The binder covered a mixed surface on the Vibrio damage-inducible protein DinB: a stretch of helices bearing histidines and hydrophobic side chains, bordered by loops with aromatic and acidic residues. The starting design was a 64-residue minibinder with three helices.

Target sequence: MDVASNFKIIARYNQRMNLQLLSTCRSLSPAQLNRDTRSYFSSIFDMWNHMIVADRLMLQRLADNHIIITEKSLQSLELDEVNWPETDLDNLVGIRESIDHLIVDFSHCLTPEDCQKSLTYVTENAVTVTFTVNEFLLHWGNHQTHHRGQLTCVLSQFGLDYGVTDLPLIVPEAQG

Starting binder: MLTVEELKREARELFSGSPDGTREMQRFLRQELREVDAADPDSSAPATREYKVAIGKMLFDFGH

Co-folded model of the target and the binder:
């Protein structure tokens, strides 16, 4: 299975898990969502907003390198930095859904040839880096899963059942 | 609360100022996030939102 096919699965897993975990978060009050959980990020809202910032930044890097994503598609998210971070759960759900839909659409357009291309960007500390799209996508999917893992740990500490997380159960169509 | 330009400058100086600069910068950014959360828990001011975005981008590029 090639990297483009793998990322289609990761994109769908990301979308479905985000929806499932946000649904679980609806059992928490605004005070609980803002509470310092003493994890790497302070609150559940901070965890969600960090994942949104990272995903939006990765999409921008794809657009800057002309890899499927366009500036017009980013504008359709109706996100700008002034309106983030979000502290209203319904608004955050809407933002997360819009981003995840774009990631899934990107994954459907992605080809093995695209994955062999290079992309270059300047980091926030002014260092220029170059990766293959292959490496970039692996980092991106791993980052999403890592931070959802931190979130599920916190949700279980609140006593919440966030459901199944196994990839074959979340994306059963990925099984050959 | 610093300005976004001051925040970025301080973070970059910490990063390049020691062999353990990544951890120093991450510690600084995480503390700033906690302070902003305490000062504006609803993130109601546009300046607060811009500040948190800057923190998030830097943390992502530096290992989180």

All structures and outcomes here were computed, so better and worse describe predictions, with no affinity measured. Each variant was built on the running best and compared with it, and all substitutions were in the binder.

## Variant 1

When it came to R49Y, E50D and D61R, predicted binding got far worse, and no reliable bound structure emerged. Binder R49 had rested against target W84, while E50 had hardly touched the target. Binder D61 had formed a salt bridge with target R61, so an arginine there would face another positive charge. That repulsion was a plausible cause, though untested alone.

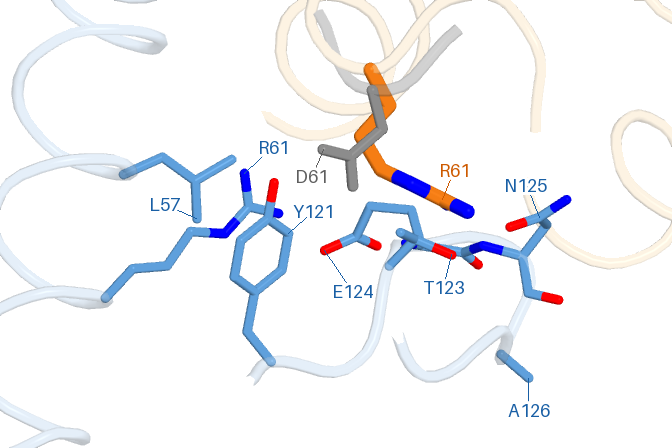
D61R laid onto the earlier design's pose near target R61, T123 and E124, with the old side chain gray, the new one orange and target residues blue. In every panel, a dashed line is a polar contact in that particular model; a bond that most other predictions lack is treated as absent in the text.

## Variant 2

Carrying G56H and L59V, the binder was predicted to bind better and became the running best. Glycine 56, with no side chain, had only grazed target H50 and V53. Histidine packed against both, reached target F41 and hydrogen-bonded to H50, apparently filling an empty space with a ring capable of polar contacts. Binder V59 kept the leucine's contact with target F41 and added H50. The two contributions could not be separated.

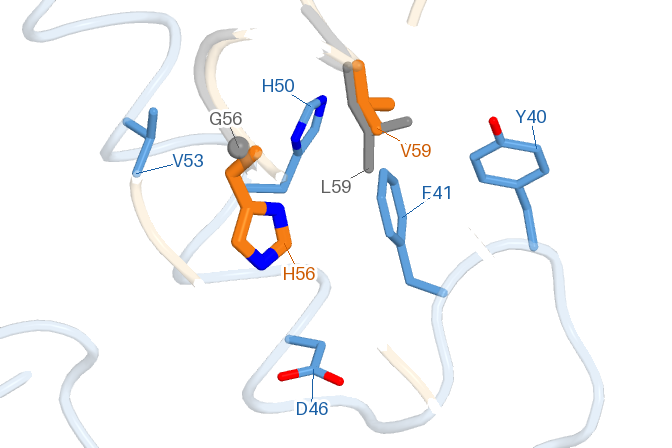
G56H and L59V beside target F41, H50 and V53.

## Variant 3

The predicted affinity of the R12L, K57A and D61E variant came out far ahead, and all three were carried forward. Binder L12 traded the arginine's hydrogen bond to the target E124 backbone for packing on E124 and N125. A57 gave up the lysine's contact with target E124. Binder E61 kept the aspartate's packing, backbone hydrogen bond and salt bridge to target R61, but no longer put its charge close to E124. Binder K8 and F62 also gained contact with E124, so a better fit around that target loop may explain the gain.

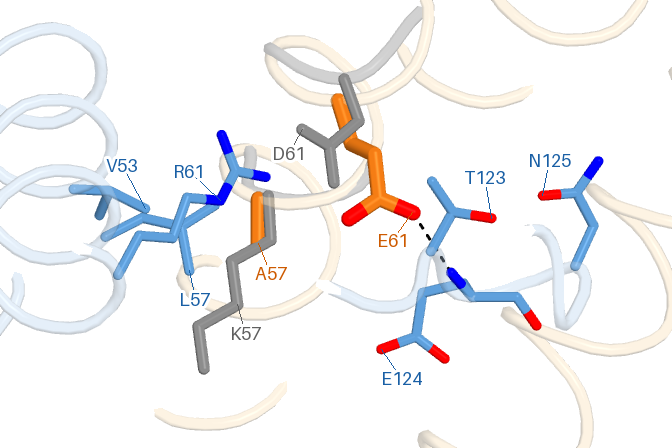
D61E and K57A near target V53, R61 and E124.

## Variant 4

With D37Y, H56L and F60Y, modelled binding got far worse, leaving no trustworthy pose. Binder D37 had sat near the like-charged target D46. Leucine at 56 could not supply the histidine's hydrogen bond to target H50. Binder F60 had nestled among target A54, L57, M58, H139 and H143, where an added hydroxyl might have lacked room.

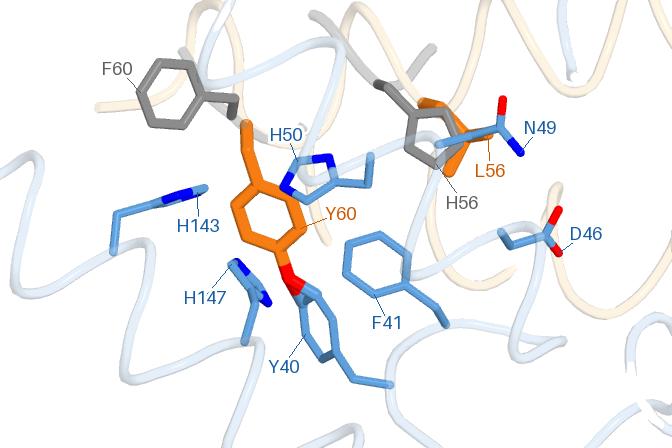
F60Y and H56L with target F41, H50, H143 and H147.

## Variant 5

Carrying L33I, R49M and H56N, the binder was expected to bind far worse, and could not be placed with confidence. Binder L33 had packed on target D46, and binder R49 on target W84 and P85. Asparagine can hydrogen-bond, but probably could not cover the surface that binder H56 spanned from target F41 to V53. Any of the three could have contributed.

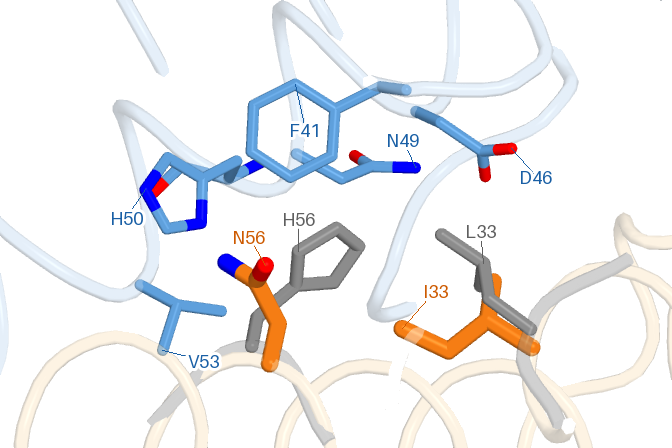
H56N and L33I laid onto the earlier design's pose near target F41, D46 and H50.

## Variant 6

The computed affinity of the L12Y, E61S and F62R variant fell far behind, with no dependable complex. All three original residues had touched the target loop around E124. Serine lacked the reach and charge for binder E61's salt bridge to target R61, and arginine replaced a ring that had packed on target E124 and N125. Disturbing that patch from several sides may have been too much.

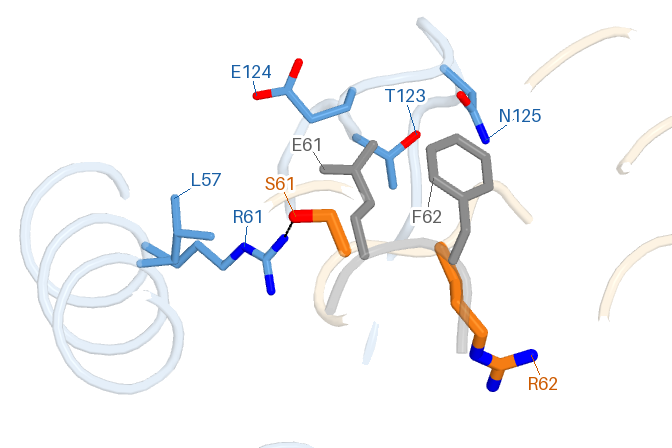
E61S and F62R near target R61, E124 and N125.

## Variant 7

When it came to V53L, F60Y and E61N, predicted binding got far worse, and the pose was uncertain. Binder V53 had packed on target W84 and P85, and asparagine removed the charge that binder E61 had paired with target R61. This second loss involving F60Y suggested that its largely hydrophobic pocket disfavored a hydroxyl, although other substitutions accompanied it both times.

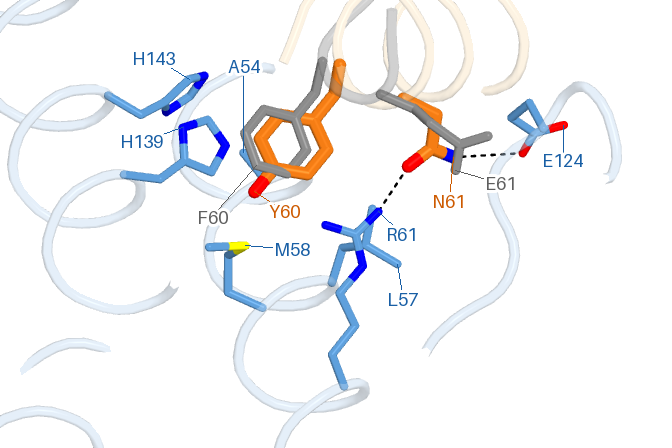
F60Y and E61N among target L57, M58, R61 and H143.

## Variant 8

Carrying H56I and H64F, the binder was modelled to bind far worse, again without a credible pose. Isoleucine removed the ring and the hydrogen bond to target H50, and its branched side chain may have fitted poorly. Binder H64, the terminal residue, had hydrogen-bonded to target Y40 through its side chain, which phenylalanine cannot do, and to target H50, H143 and H147 through its backbone.

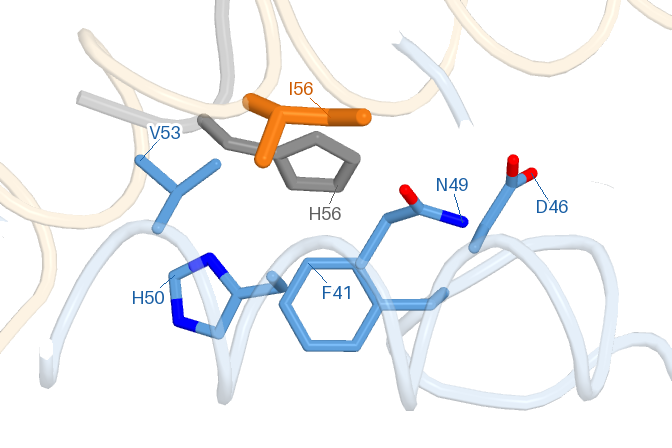
H56I near target F41, D46, H50 and V53.

## Variant 9

The predicted affinity of the D37N, P46R and V59L variant came out ahead, making it the running best. Binder N37 turned a like-charge encounter with target D46 into a hydrogen bond, and binder H56 also bonded to D46. Binder R46 formed a salt bridge with target E81, where proline had made no steady contact. Position 59 returned to leucine, still on target F41. Better charge matching was a likely explanation, even though binder E61 lost its salt bridge to target R61.

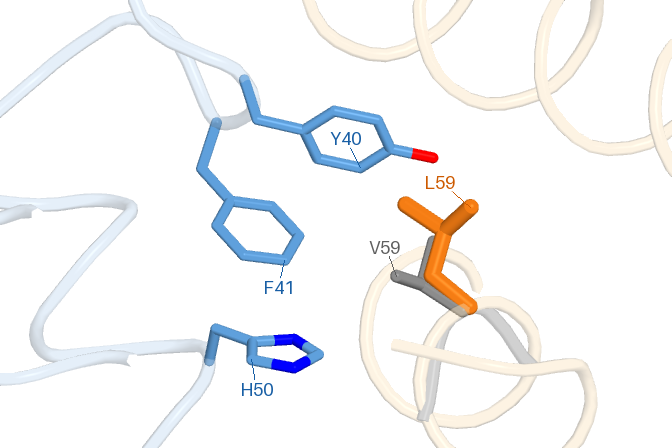
V59L beside target Y40, F41 and H50.

## Variant 10

With S43T and E50R, predicted binding stayed about where it was, and neither was kept. Binder T43 lost the serine's packing on target E86, while binder R50 reached target E81. Binder R49 gained hydrogen bonds to the backbone of that target loop, but binder H56 lost its bond to target D46. These shifts may have cancelled out.

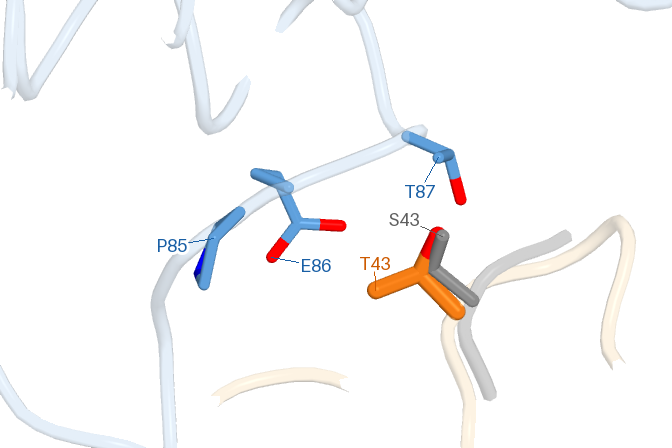
S43T beside target P85, E86 and T87.

## Variant 11

Carrying S43E, K52Y and L59K, the binder was predicted to bind far worse. Binder K52 had bridged two target acids, D46 and E86. Tyrosine hydrogen-bonded to D46 and packed on target N49, W84 and P85, but could not replace the charge. Binder E43 lost touch with target E86, K59 brought a charge beside target F41, and binder R30 let go of target Y40. The added packing apparently did not make up for these changes.

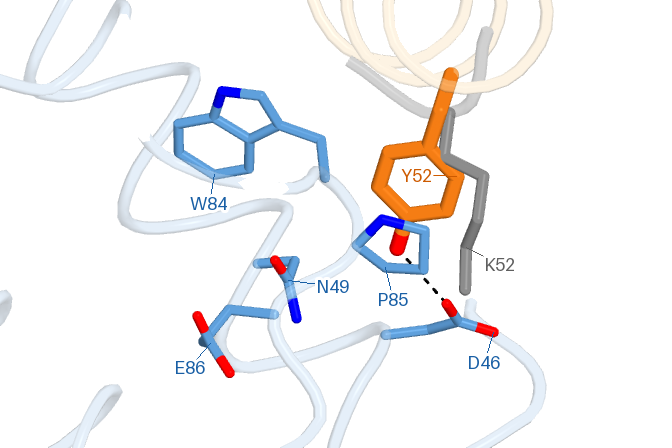
K52Y among target D46, N49, W84 and E86.

## Variant 12

The modelled affinity of the E10R, E50R and H64I variant came out about even, so the running best stood. Binder position 10 stayed off the interface, and R50 again reached target E81. Binder I64 lost the hydrogen bond to target Y40 but packed on Y40 and F41, keeping its backbone bonds to the three target histidines. This suggested that the terminal backbone mattered more than the histidine side chain.

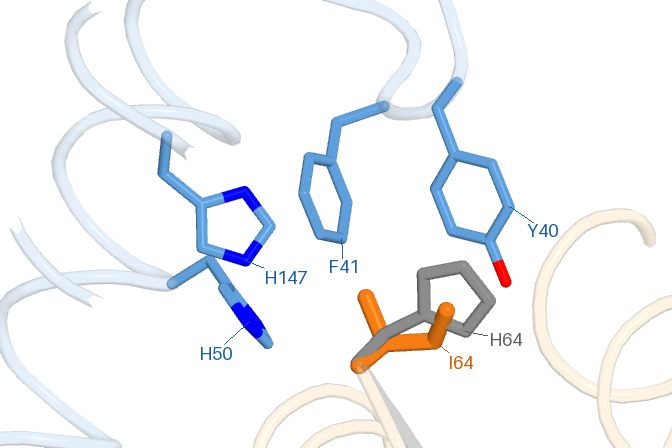
H64I beside target Y40, F41, H50 and H147.

## Variant 13

When it came to R34H, F60L and E61Y, computed binding got far worse, with no convincing pose. Binder R34 had only brushed target D36. Leucine probably filled less of the pocket between target A54, M58 and H143 than binder F60 had, while tyrosine at 61 put a bulky ring where glutamate had fitted against target T123 and E124.

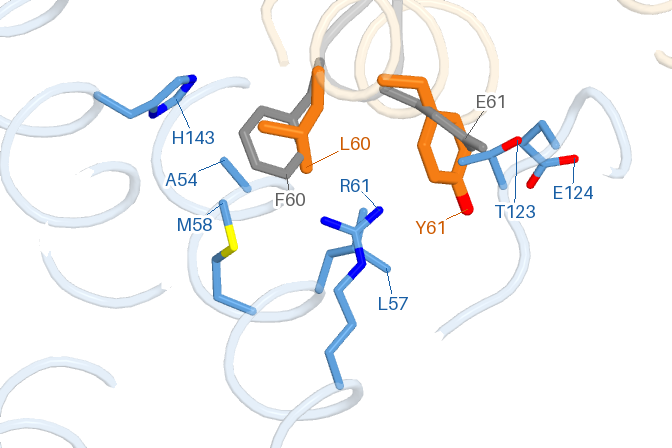
F60L and E61Y near target M58, R61, E124 and H143.

## Variant 14

Carrying L12Y, D42G and H64Q, the binder was expected to bind like the running best, which stayed in place. Binder Y12 packed on target E124 and N125 as leucine had, hinting that the other substitutions drove the loss in variant 6. Binder position 42 barely met the target either way. Binder Q64 lost the hydrogen bond to target Y40 but retained the backbone bonds to the histidines.

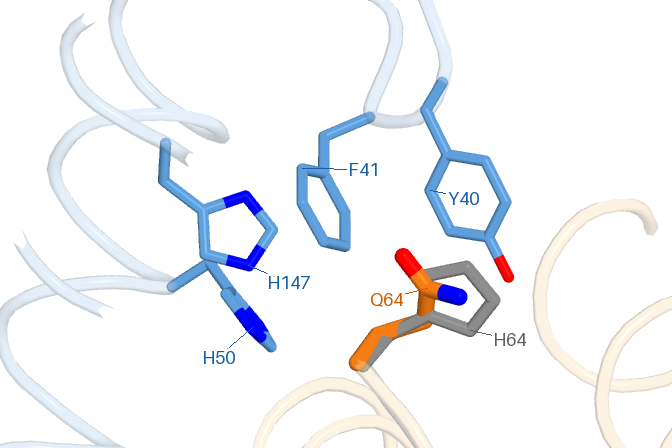
H64Q beside target Y40, H50 and H147.

## Variant 15

The predicted affinity of the L12R, H56D and E61D variant came out far behind. Binder positions 12 and 61 reverted to their starting residues, losing the packing of L12 but restoring the salt bridge to target R61. Binder D56 still hydrogen-bonded to target H50, yet lost target F41, D46 and N49. A small acid near target D46 seemed a poor substitute for the ring, though the reversions could also have cost something.

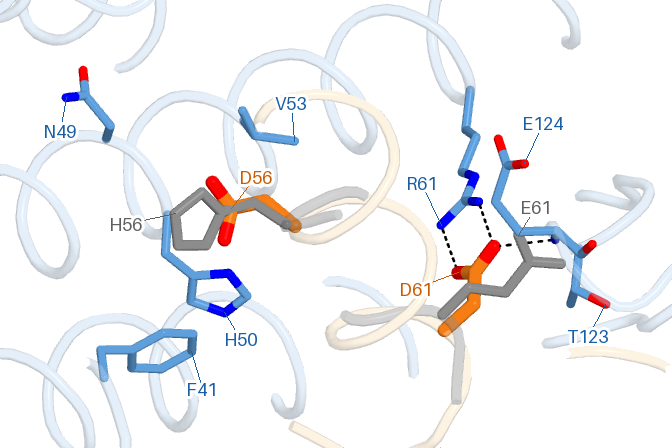
H56D and E61D with target F41, H50, R61 and E124.

## Variant 16

With K8F, L33V and R46E, modelled binding got far worse. Binder F8 still touched target E124 but lost the lysine's salt bridge, and binder E46 lost the arginine's pairing with target E81. The shorter V33 no longer packed on target F41 and only grazed D46. Removing two positive charges that faced target acids, along with that packing, plausibly explained the drop.

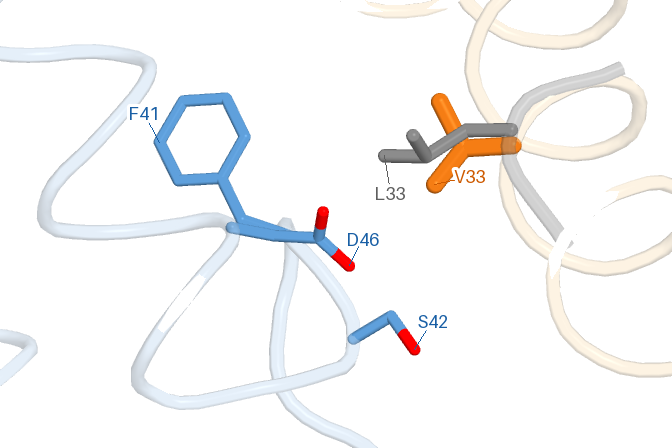
L33V near target F41, S42 and D46.

## Variant 17

Carrying L12D and R34H, the binder was predicted to bind worse. Binder D12 lost the leucine's packing on target E124, barely reached N125 and brought a negative charge toward an acidic loop. Binder H34 brushed target D36 just as arginine had, so position 12 was the likelier cause.

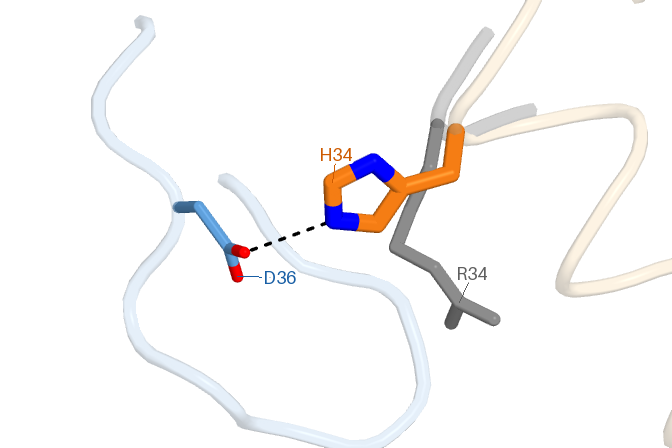
R34H beside target D36.

## Variant 18

The computed affinity of the D42T and E61V variant came out behind. Binder position 42 remained marginal. Binder V61 kept contact with target T123 but lost the packing and backbone hydrogen bond to E124, and binder K8 also stopped packing there. A looser hold on that loop probably outweighed removing a like charge.

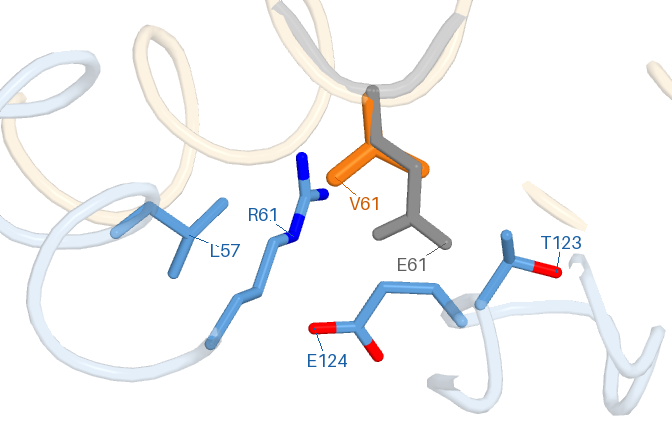
E61V near target R61, T123 and E124.

## The design and its interface

Variant 9 was the overall best, with a confidently modelled interface and far better predicted binding than the start. It carried R12L, D37N, P46R, G56H, K57A and D61E.

Final binder: MLTVEELKREALELFSGSPDGTREMQRFLRQELREVNAADPDSSARATREYKVAIHAMLFEFGH

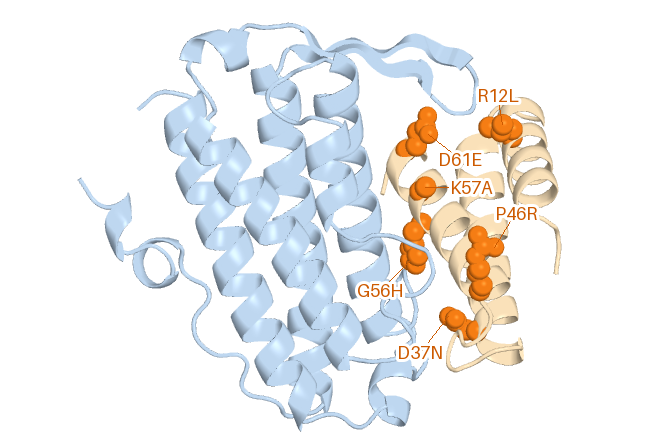
The whole final complex, with the target pale blue, the binder pale orange and side chains that differ from the start as orange spheres.

At the center, the predictions favored binder H56 against target F41, H50 and V53, and binder F60 in the pocket lined by target A54, L57, M58, H139 and H143. Every variant replacing either fared far worse, though always alongside other substitutions. Beside target F41, leucine at binder 33 and leucine or valine at 59 were favored. Binder position 64 held target H50, H143 and H147 through its backbone and tolerated isoleucine or glutamine.

Along the target's E124 loop, the predictions favored leucine or tyrosine at binder 12, glutamate at 61 and phenylalanine at 62. The target's acids were best met by complementary binder residues: K8 for E124, R46 for E81, K52 for D46 and E86, and neutral N37 beside D46. The predictions argued against acids at binder 12, 37, 46 or 56, a positive charge facing target R61, and trading those salt bridges for aromatic packing.